# Designing a minibinder for a divalent cation transporter

The target is a divalent cation transporter from Roseobacteraceae, possibly just one domain of it. All structures and binding effects here come from computation, not experiment.

Target sequence: MPYAAFTTLHDAQLARDLARTVVKERLAACVQIGQVTSVFRWDGAVQEEPEFRLLFKTSAEALPNLKARALSDHPYDEPAFWAVEMDTGSDSFFDWIHTETKG

Starting design: NPPLSPEEEETEARREEIKRMKVLRKLFRPYFLRLLQRTERKHGPDSEEGKEAQEIYRRLARGQIVTRAQLDAALARAEELAAQ

Modelled complex:
């Protein structure tokens, strides 16, 4: 079953480096990098800052190792990483994800 | 083992810098906190100086200072604010 997994960080080069690493290591078939605006409370005040969101397209088999690599190569002290199962998708896309994440 | 390619050397260097910076940020965090508190006592938390010192501390605490040059610059600026 394929998964969409996510993390965010603030540095464009580190986002590209992590994306390249996980595709090269077959931990994700694809990583999309998007610029987002993060709005959050920190120390009692609402903050707003640009970040980069990475969307990893991966398999259930690769997900544990993807999580471990994403956390270990993440610059933040307490990075957010989360994933959701893909309920449906085109057959060739799902097949490709599984093919590209077989170890 | 054969020597690393240029791409592999960059990857290993990046991983080492990430590890080193996590250690350095943890080591310096109490000092940055003292500088923030000094700035806030002197100028107030809502002053321009206080807000800038808060931003520096937030970036350090979130792990957004990712090179030694950035850490040095942040430290110098935080010290300058606390001394004003």

The 84-residue binder lays helix 1 along the target's Asp17, Thr21, Lys24 and Asp73. Helix 2 meets strand residues Phe40, Trp42, Gln47, Glu49 and Glu51, and the following loop reaches the target's His10, Leu14 and Tyr76. Each step mutates the best design so far and is compared with it.

## Step 1: R14Q, R15Y, R25A

Problem: Do these helix 1 mutations make the binder stick better?

Solution: No, predicted binding is far worse, so they are dropped. The three arginines formed salt bridges with the target's Asp17, Glu25, Asp73 and Asp77. The variant cannot be placed reliably, and no single mutation can be blamed.

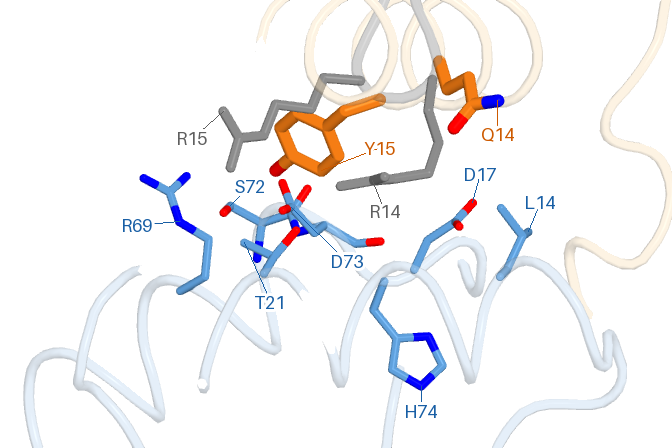
R15Y and R14Q, overlaid on the earlier pose near target Asp17, Thr21 and Asp73, with old side chains gray, new ones orange and target residues blue. Dashes in these pictures mark polar contacts in a single prediction; only those that persist from model to model count as bonds in the text.

## Step 2: T11I

Problem: Should this helix 1 mutation go into affinity maturation?

Solution: Optional; predicted binding seems unaffected, and it is left out. Threonine and isoleucine both merely graze the target's Thr21.

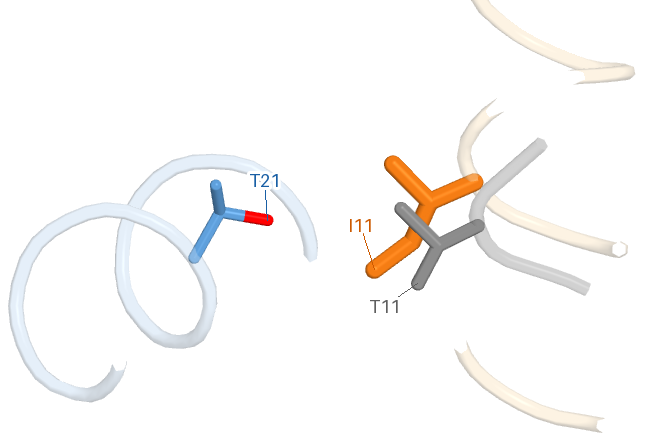
T11I beside target Thr21.

## Step 3: E7Y, R62V, Q64L

Problem: Is this set positive, negative or null for affinity?

Solution: Most likely negative, by prediction, so it is discarded. Binder Glu7 paired with target Lys24, Arg62 with target Glu49 and Glu51, and Gln64 hydrogen-bonded to target Glu49 and Tyr76. The replacements are uncharged and more hydrophobic, and no dependable pose emerges.

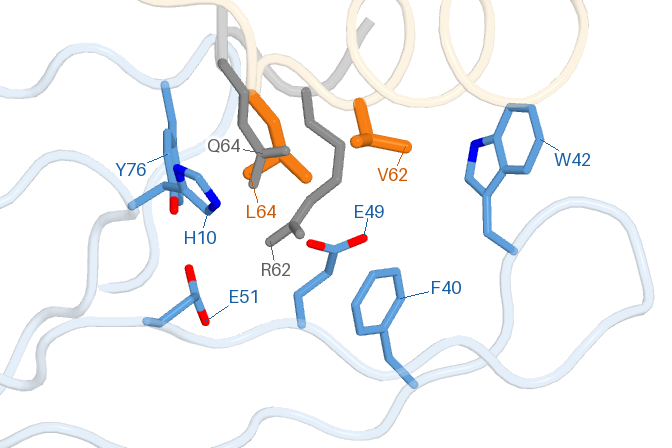
Q64L and R62V near target His10, Phe40, Glu49, Glu51 and Tyr76.

## Step 4: L33R, E55R, R58F

Problem: Is this set beneficial, detrimental or neutral?

Solution: Beneficial in the prediction, and all three carry forward. On helix 2, Phe58 gives up arginine's polar bonds but packs against the target's Phe40, Trp42, Gln47 and Glu49, a partly aromatic patch that plausibly suits a ring. Binder Arg62 gains contacts with target Tyr76 and Asp77, Arg33 brushes target Asp43, and Arg55 has no lasting partner. Credit cannot be divided.

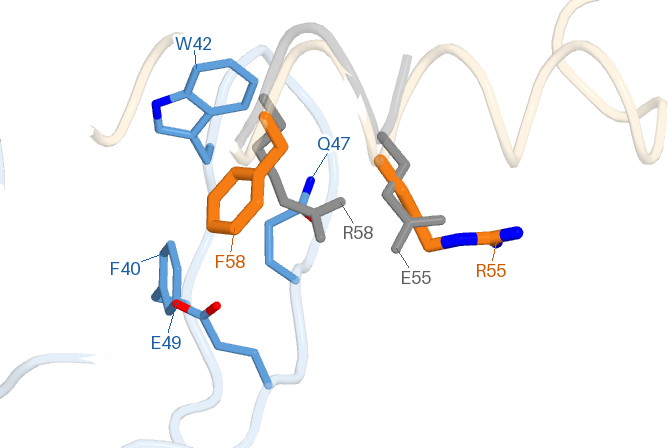
R58F and E55R near target Phe40, Trp42, Gln47 and Glu49.

## Step 5: Y57F, F58W, Q64E

Problem: Do these mutations strengthen binding?

Solution: No, predicted binding worsens, and they are dropped. Binder Phe57 and Trp58 preserve the packing, and Trp58 adds a hydrogen bond to target Gln47. However, the binder's Glu64 loses glutamine's bond to target Glu49 and brings negative charge near both Glu49 and Glu51, so repulsion is a plausible cause.

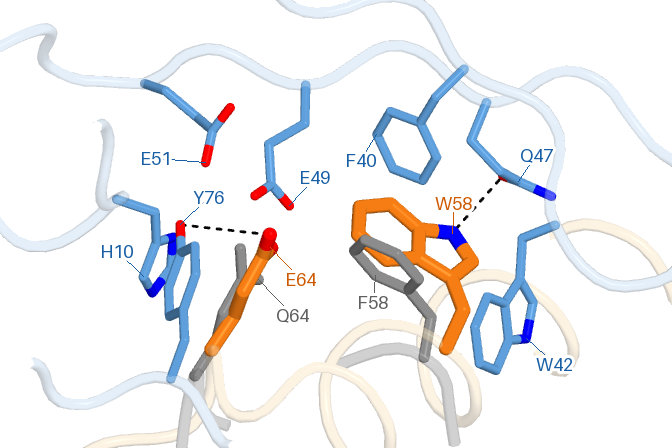
Q64E and F58W near target Trp42, Gln47, Glu49 and Glu51.

## Step 6: E7D

Problem: Is this helix 1 mutation worth taking forward?

Solution: Optional; computed binding hardly moves, and Glu7 stays. The shorter aspartate loses packing against the target's Lys24 but keeps the salt bridge.

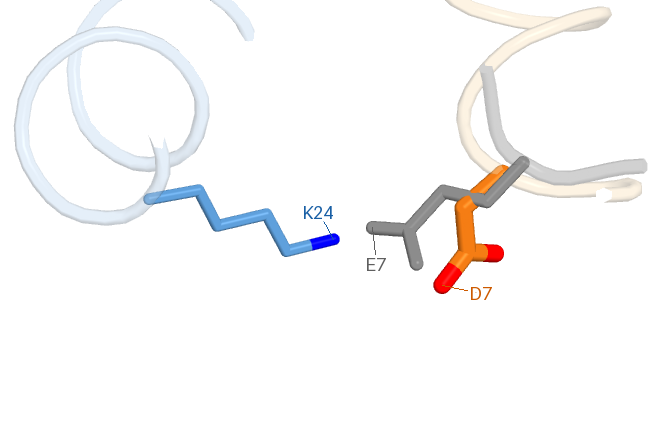
E7D beside target Lys24.

## Step 7: R25A

Problem: How would you rate this helix 1 mutation for affinity?

Solution: Most likely positive, by prediction, and it is kept. Alanine surrenders arginine's bonds to the target's Asp77 and Pro75 backbone. Other helix 1 contacts shift, with binder Thr11 reaching target Asp17 and binder Arg15 bonding to target Thr21. The helix may settle better, though the contacts do not clearly explain the gain.

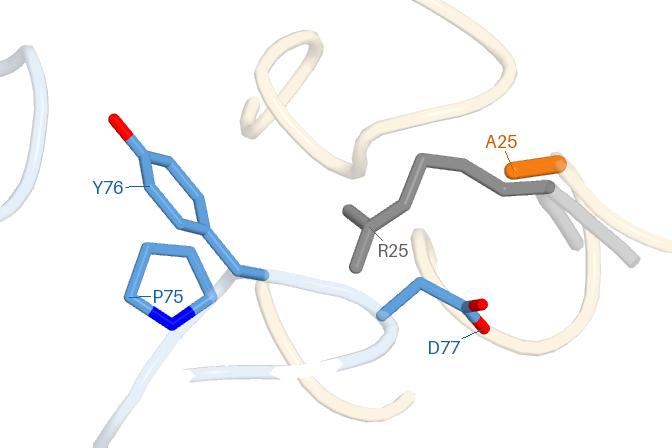
R25A near target Pro75, Tyr76 and Asp77.

## Step 8: R62Q

Problem: Which label fits this helix 2 mutation: beneficial, detrimental or neutral?

Solution: Detrimental, with a large predicted loss, so Arg62 stays. Arginine packed against the target's Phe40 and Tyr76 and formed salt bridges with Glu49 and Glu51. Glutamine keeps only the backbone bond to target Asp77, apparently lacking the reach and charge this site needs.

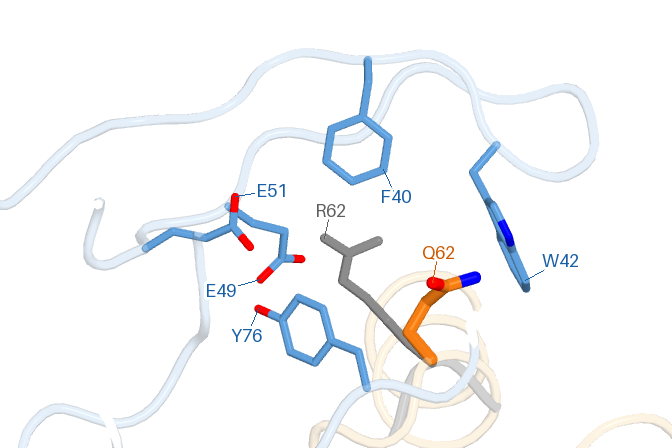
R62Q near target Phe40, Glu49, Glu51 and Tyr76.

## Step 9: E7Q, Y57K, F58Y

Problem: Does the binder hold more tightly with these mutations?

Solution: No, predicted binding is much weaker, and none is kept. Binder Gln7 loses the salt bridge that glutamate now makes with target Arg20. Lys57 still touches target Trp42, but without a ring, and Tyr58 loses contact with target Gln47. Any of these could contribute.

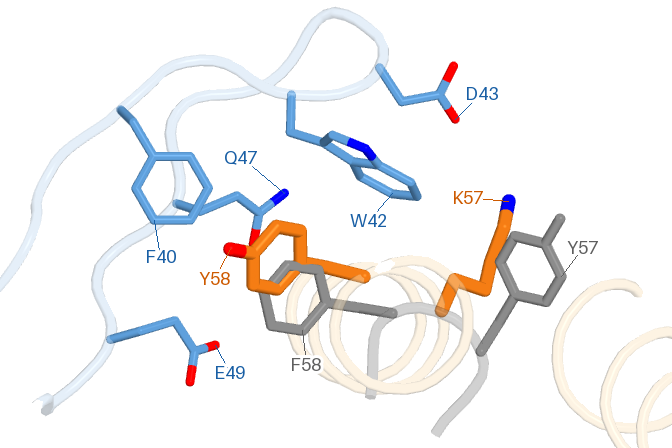
F58Y and Y57K near target Phe40, Trp42, Gln47 and Glu49.

## Step 10: T11I, R59E, Q64M

Problem: Should this set go into affinity maturation?

Solution: Yes; it seems to boost predicted binding, and all three carry forward. Binder Met64 keeps its packing against target His10 and Tyr76 while shedding glutamine's side-chain hydrogen bonds. Ile11 rests on target Asp17 without threonine's hydrogen bond, and position 59 still has no steady partner. Binder Arg55 takes over the bridge to target Glu49 from Arg62, which gains a hydrogen bond to target Tyr76. No mutation earns the credit alone.

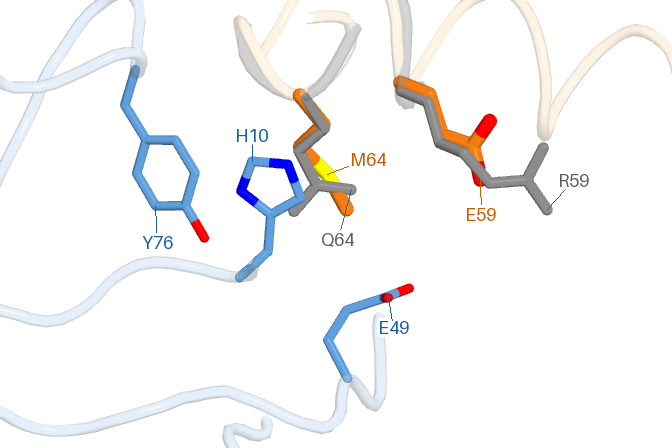
Q64M and R59E near target His10, Glu49 and Tyr76.

## Step 11: R15K, F58L, A61S

Problem: Are these mutations positive, negative or null for affinity?

Solution: Most likely strongly negative, by prediction, so they are discarded. Binder Lys15 keeps the bridge to target Asp73 but loses the hydrogen bond to Thr21. Leu58 and Ser61 touch the same partners as before, including target Trp42. Losing a ring and adding a hydroxyl may suit that aromatic patch poorly.

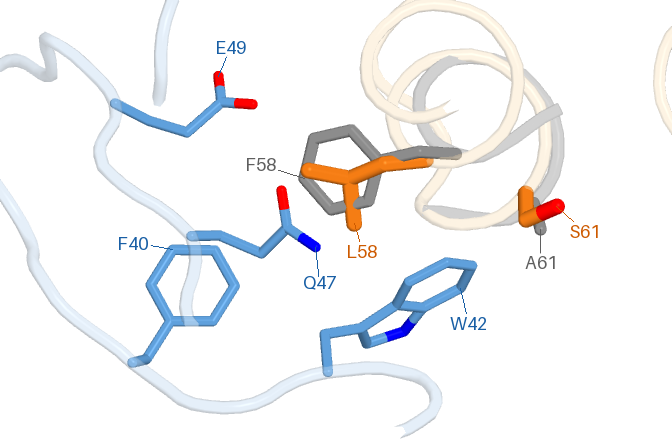
F58L and A61S near target Phe40, Trp42, Gln47 and Glu49.

## Step 12: R55H, R62K, V66F

Problem: Would you call this set beneficial, detrimental or neutral?

Solution: Detrimental in the prediction, and it is dropped. Binder His55 replaces a salt bridge to target Glu49 with a hydrogen bond and packing. In the loop, Phe66 gains target His10 and Asp11 but loses Pro75. Lys62, though positive, loses the target's Phe40, Glu51 and the hydrogen bond to Tyr76, hinting that charge alone is insufficient.

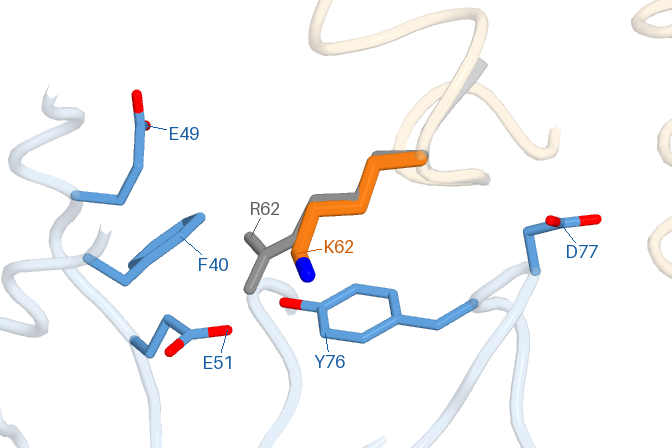
R62K near target Phe40, Glu51, Tyr76 and Asp77.

## Step 13: F28Y

Problem: Does this helix 1 mutation improve binding?

Solution: No, predicted binding stays roughly where it was, and Phe28 remains. Neither ring makes lasting contact with the target.

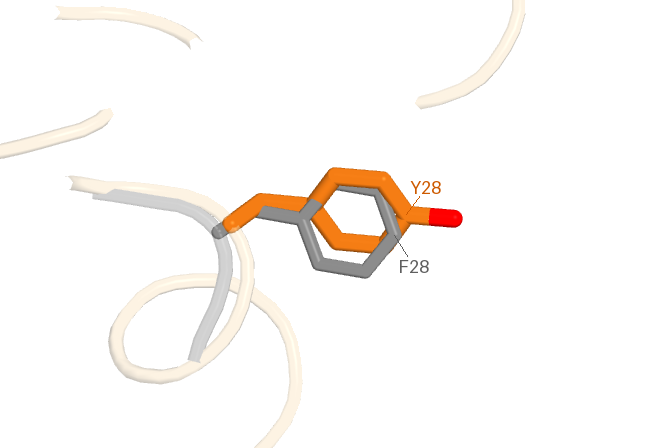
F28Y, with no target residue close enough to show.

## Step 14: I18V

Problem: Does this helix 1 mutation belong in the next round?

Solution: Yes; it seems to raise predicted affinity, and it is kept. Valine packs against the target's Leu14 and Pro75 as isoleucine did, while binder Met64 loses contact with target Tyr76. The smaller side chain may fit more comfortably, but the contacts do not show why.

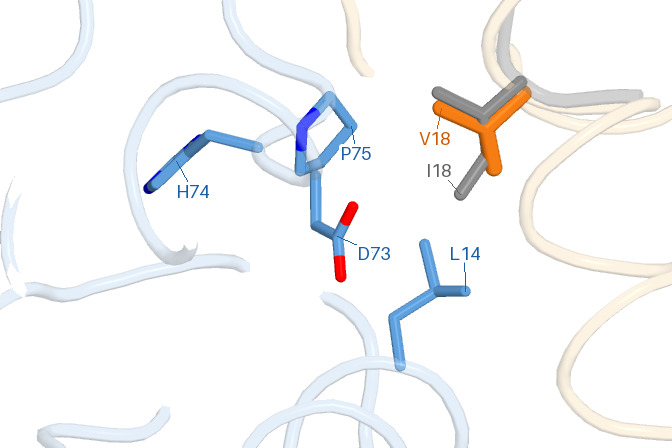
I18V near target Leu14 and Pro75.

## Step 15: E9D, E16Q, Q70E

Problem: How would you rate this set for affinity?

Solution: Most likely null, by prediction, and it is left out. These positions on helices 1 and 3 have no steady target partners before or after.

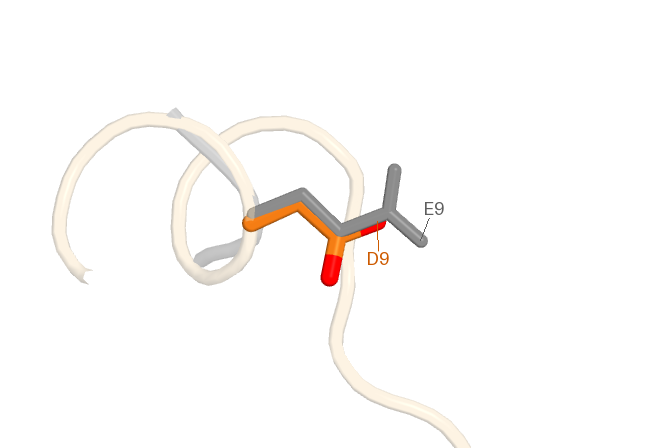
E9D, with no target residue close enough to show.

## Step 16: R34E

Problem: Is this helix 1 mutation beneficial, detrimental or neutral?

Solution: Neutral in the prediction, so Arg34 stays. Reversing the charge probably matters little because neither side chain engages the target.

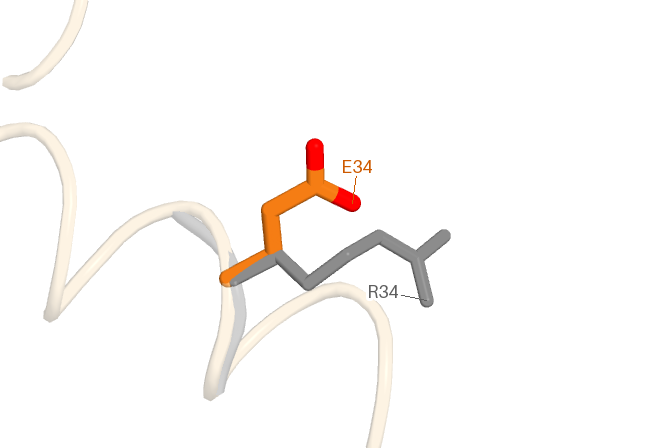
R34E, with no target residue close enough to show.

## Step 17: R62L

Problem: Does this helix 2 mutation make the binder stick better?

Solution: No, predicted binding is far worse, and it is dropped. Leucine touches the target's Trp42 and keeps the backbone bond to Asp77, but loses Phe40, Tyr76 and the Glu51 salt bridge. Hydrophobic packing apparently cannot replace arginine's long, charged side chain.

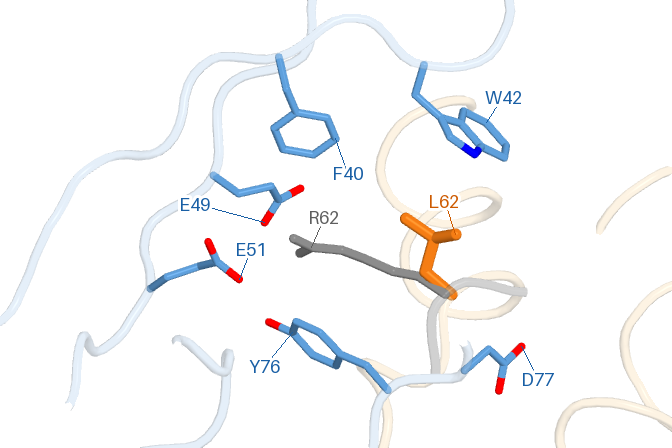
R62L near target Phe40, Trp42, Glu51 and Tyr76.

## The final design

The best design comes from step 14 and carries T11I, I18V, R25A, L33R, E55R, R58F, R59E and Q64M. Its interface is modelled confidently, and its predicted binding is far better than at the start.

Final sequence: NPPLSPEEEEIEARREEVKRMKVLAKLFRPYFRRLLQRTERKHGPDSEEGKEAQRIYFELARGMIVTRAQLDAALARAEELAAQ

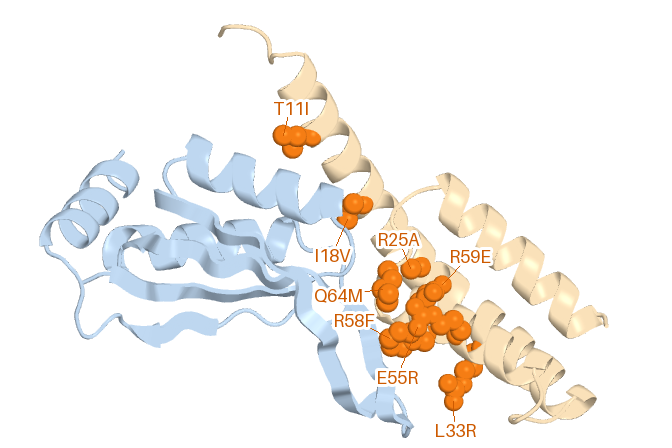
The final complex, with the target pale blue, the binder pale orange and mutated side chains as orange spheres.

## What this target wants

The predictions most clearly favor arginine at binder position 62, packing against target Phe40 and Tyr76 while pairing with Glu51. They also favor Phe58, Tyr57 and Ala61 around target Trp42, Arg55 opposite Glu49, and Met64 against His10, although these were tested only in combinations.

Compact valines at binder positions 18 and 66 cover target Leu14 and Pro75, and position 25 does better with alanine than arginine. The favored helix 1 complements the target's charges: binder Glu7 and Glu8 meet Arg20 and Lys24, while binder Arg14 and Arg15 meet Asp17 and Asp73.

The predictions argue against replacing Arg62 or stripping helix 1 of several arginines at once, and more tentatively against an acid at position 64 or other residues at 58. Mutations made only away from the interface offer little.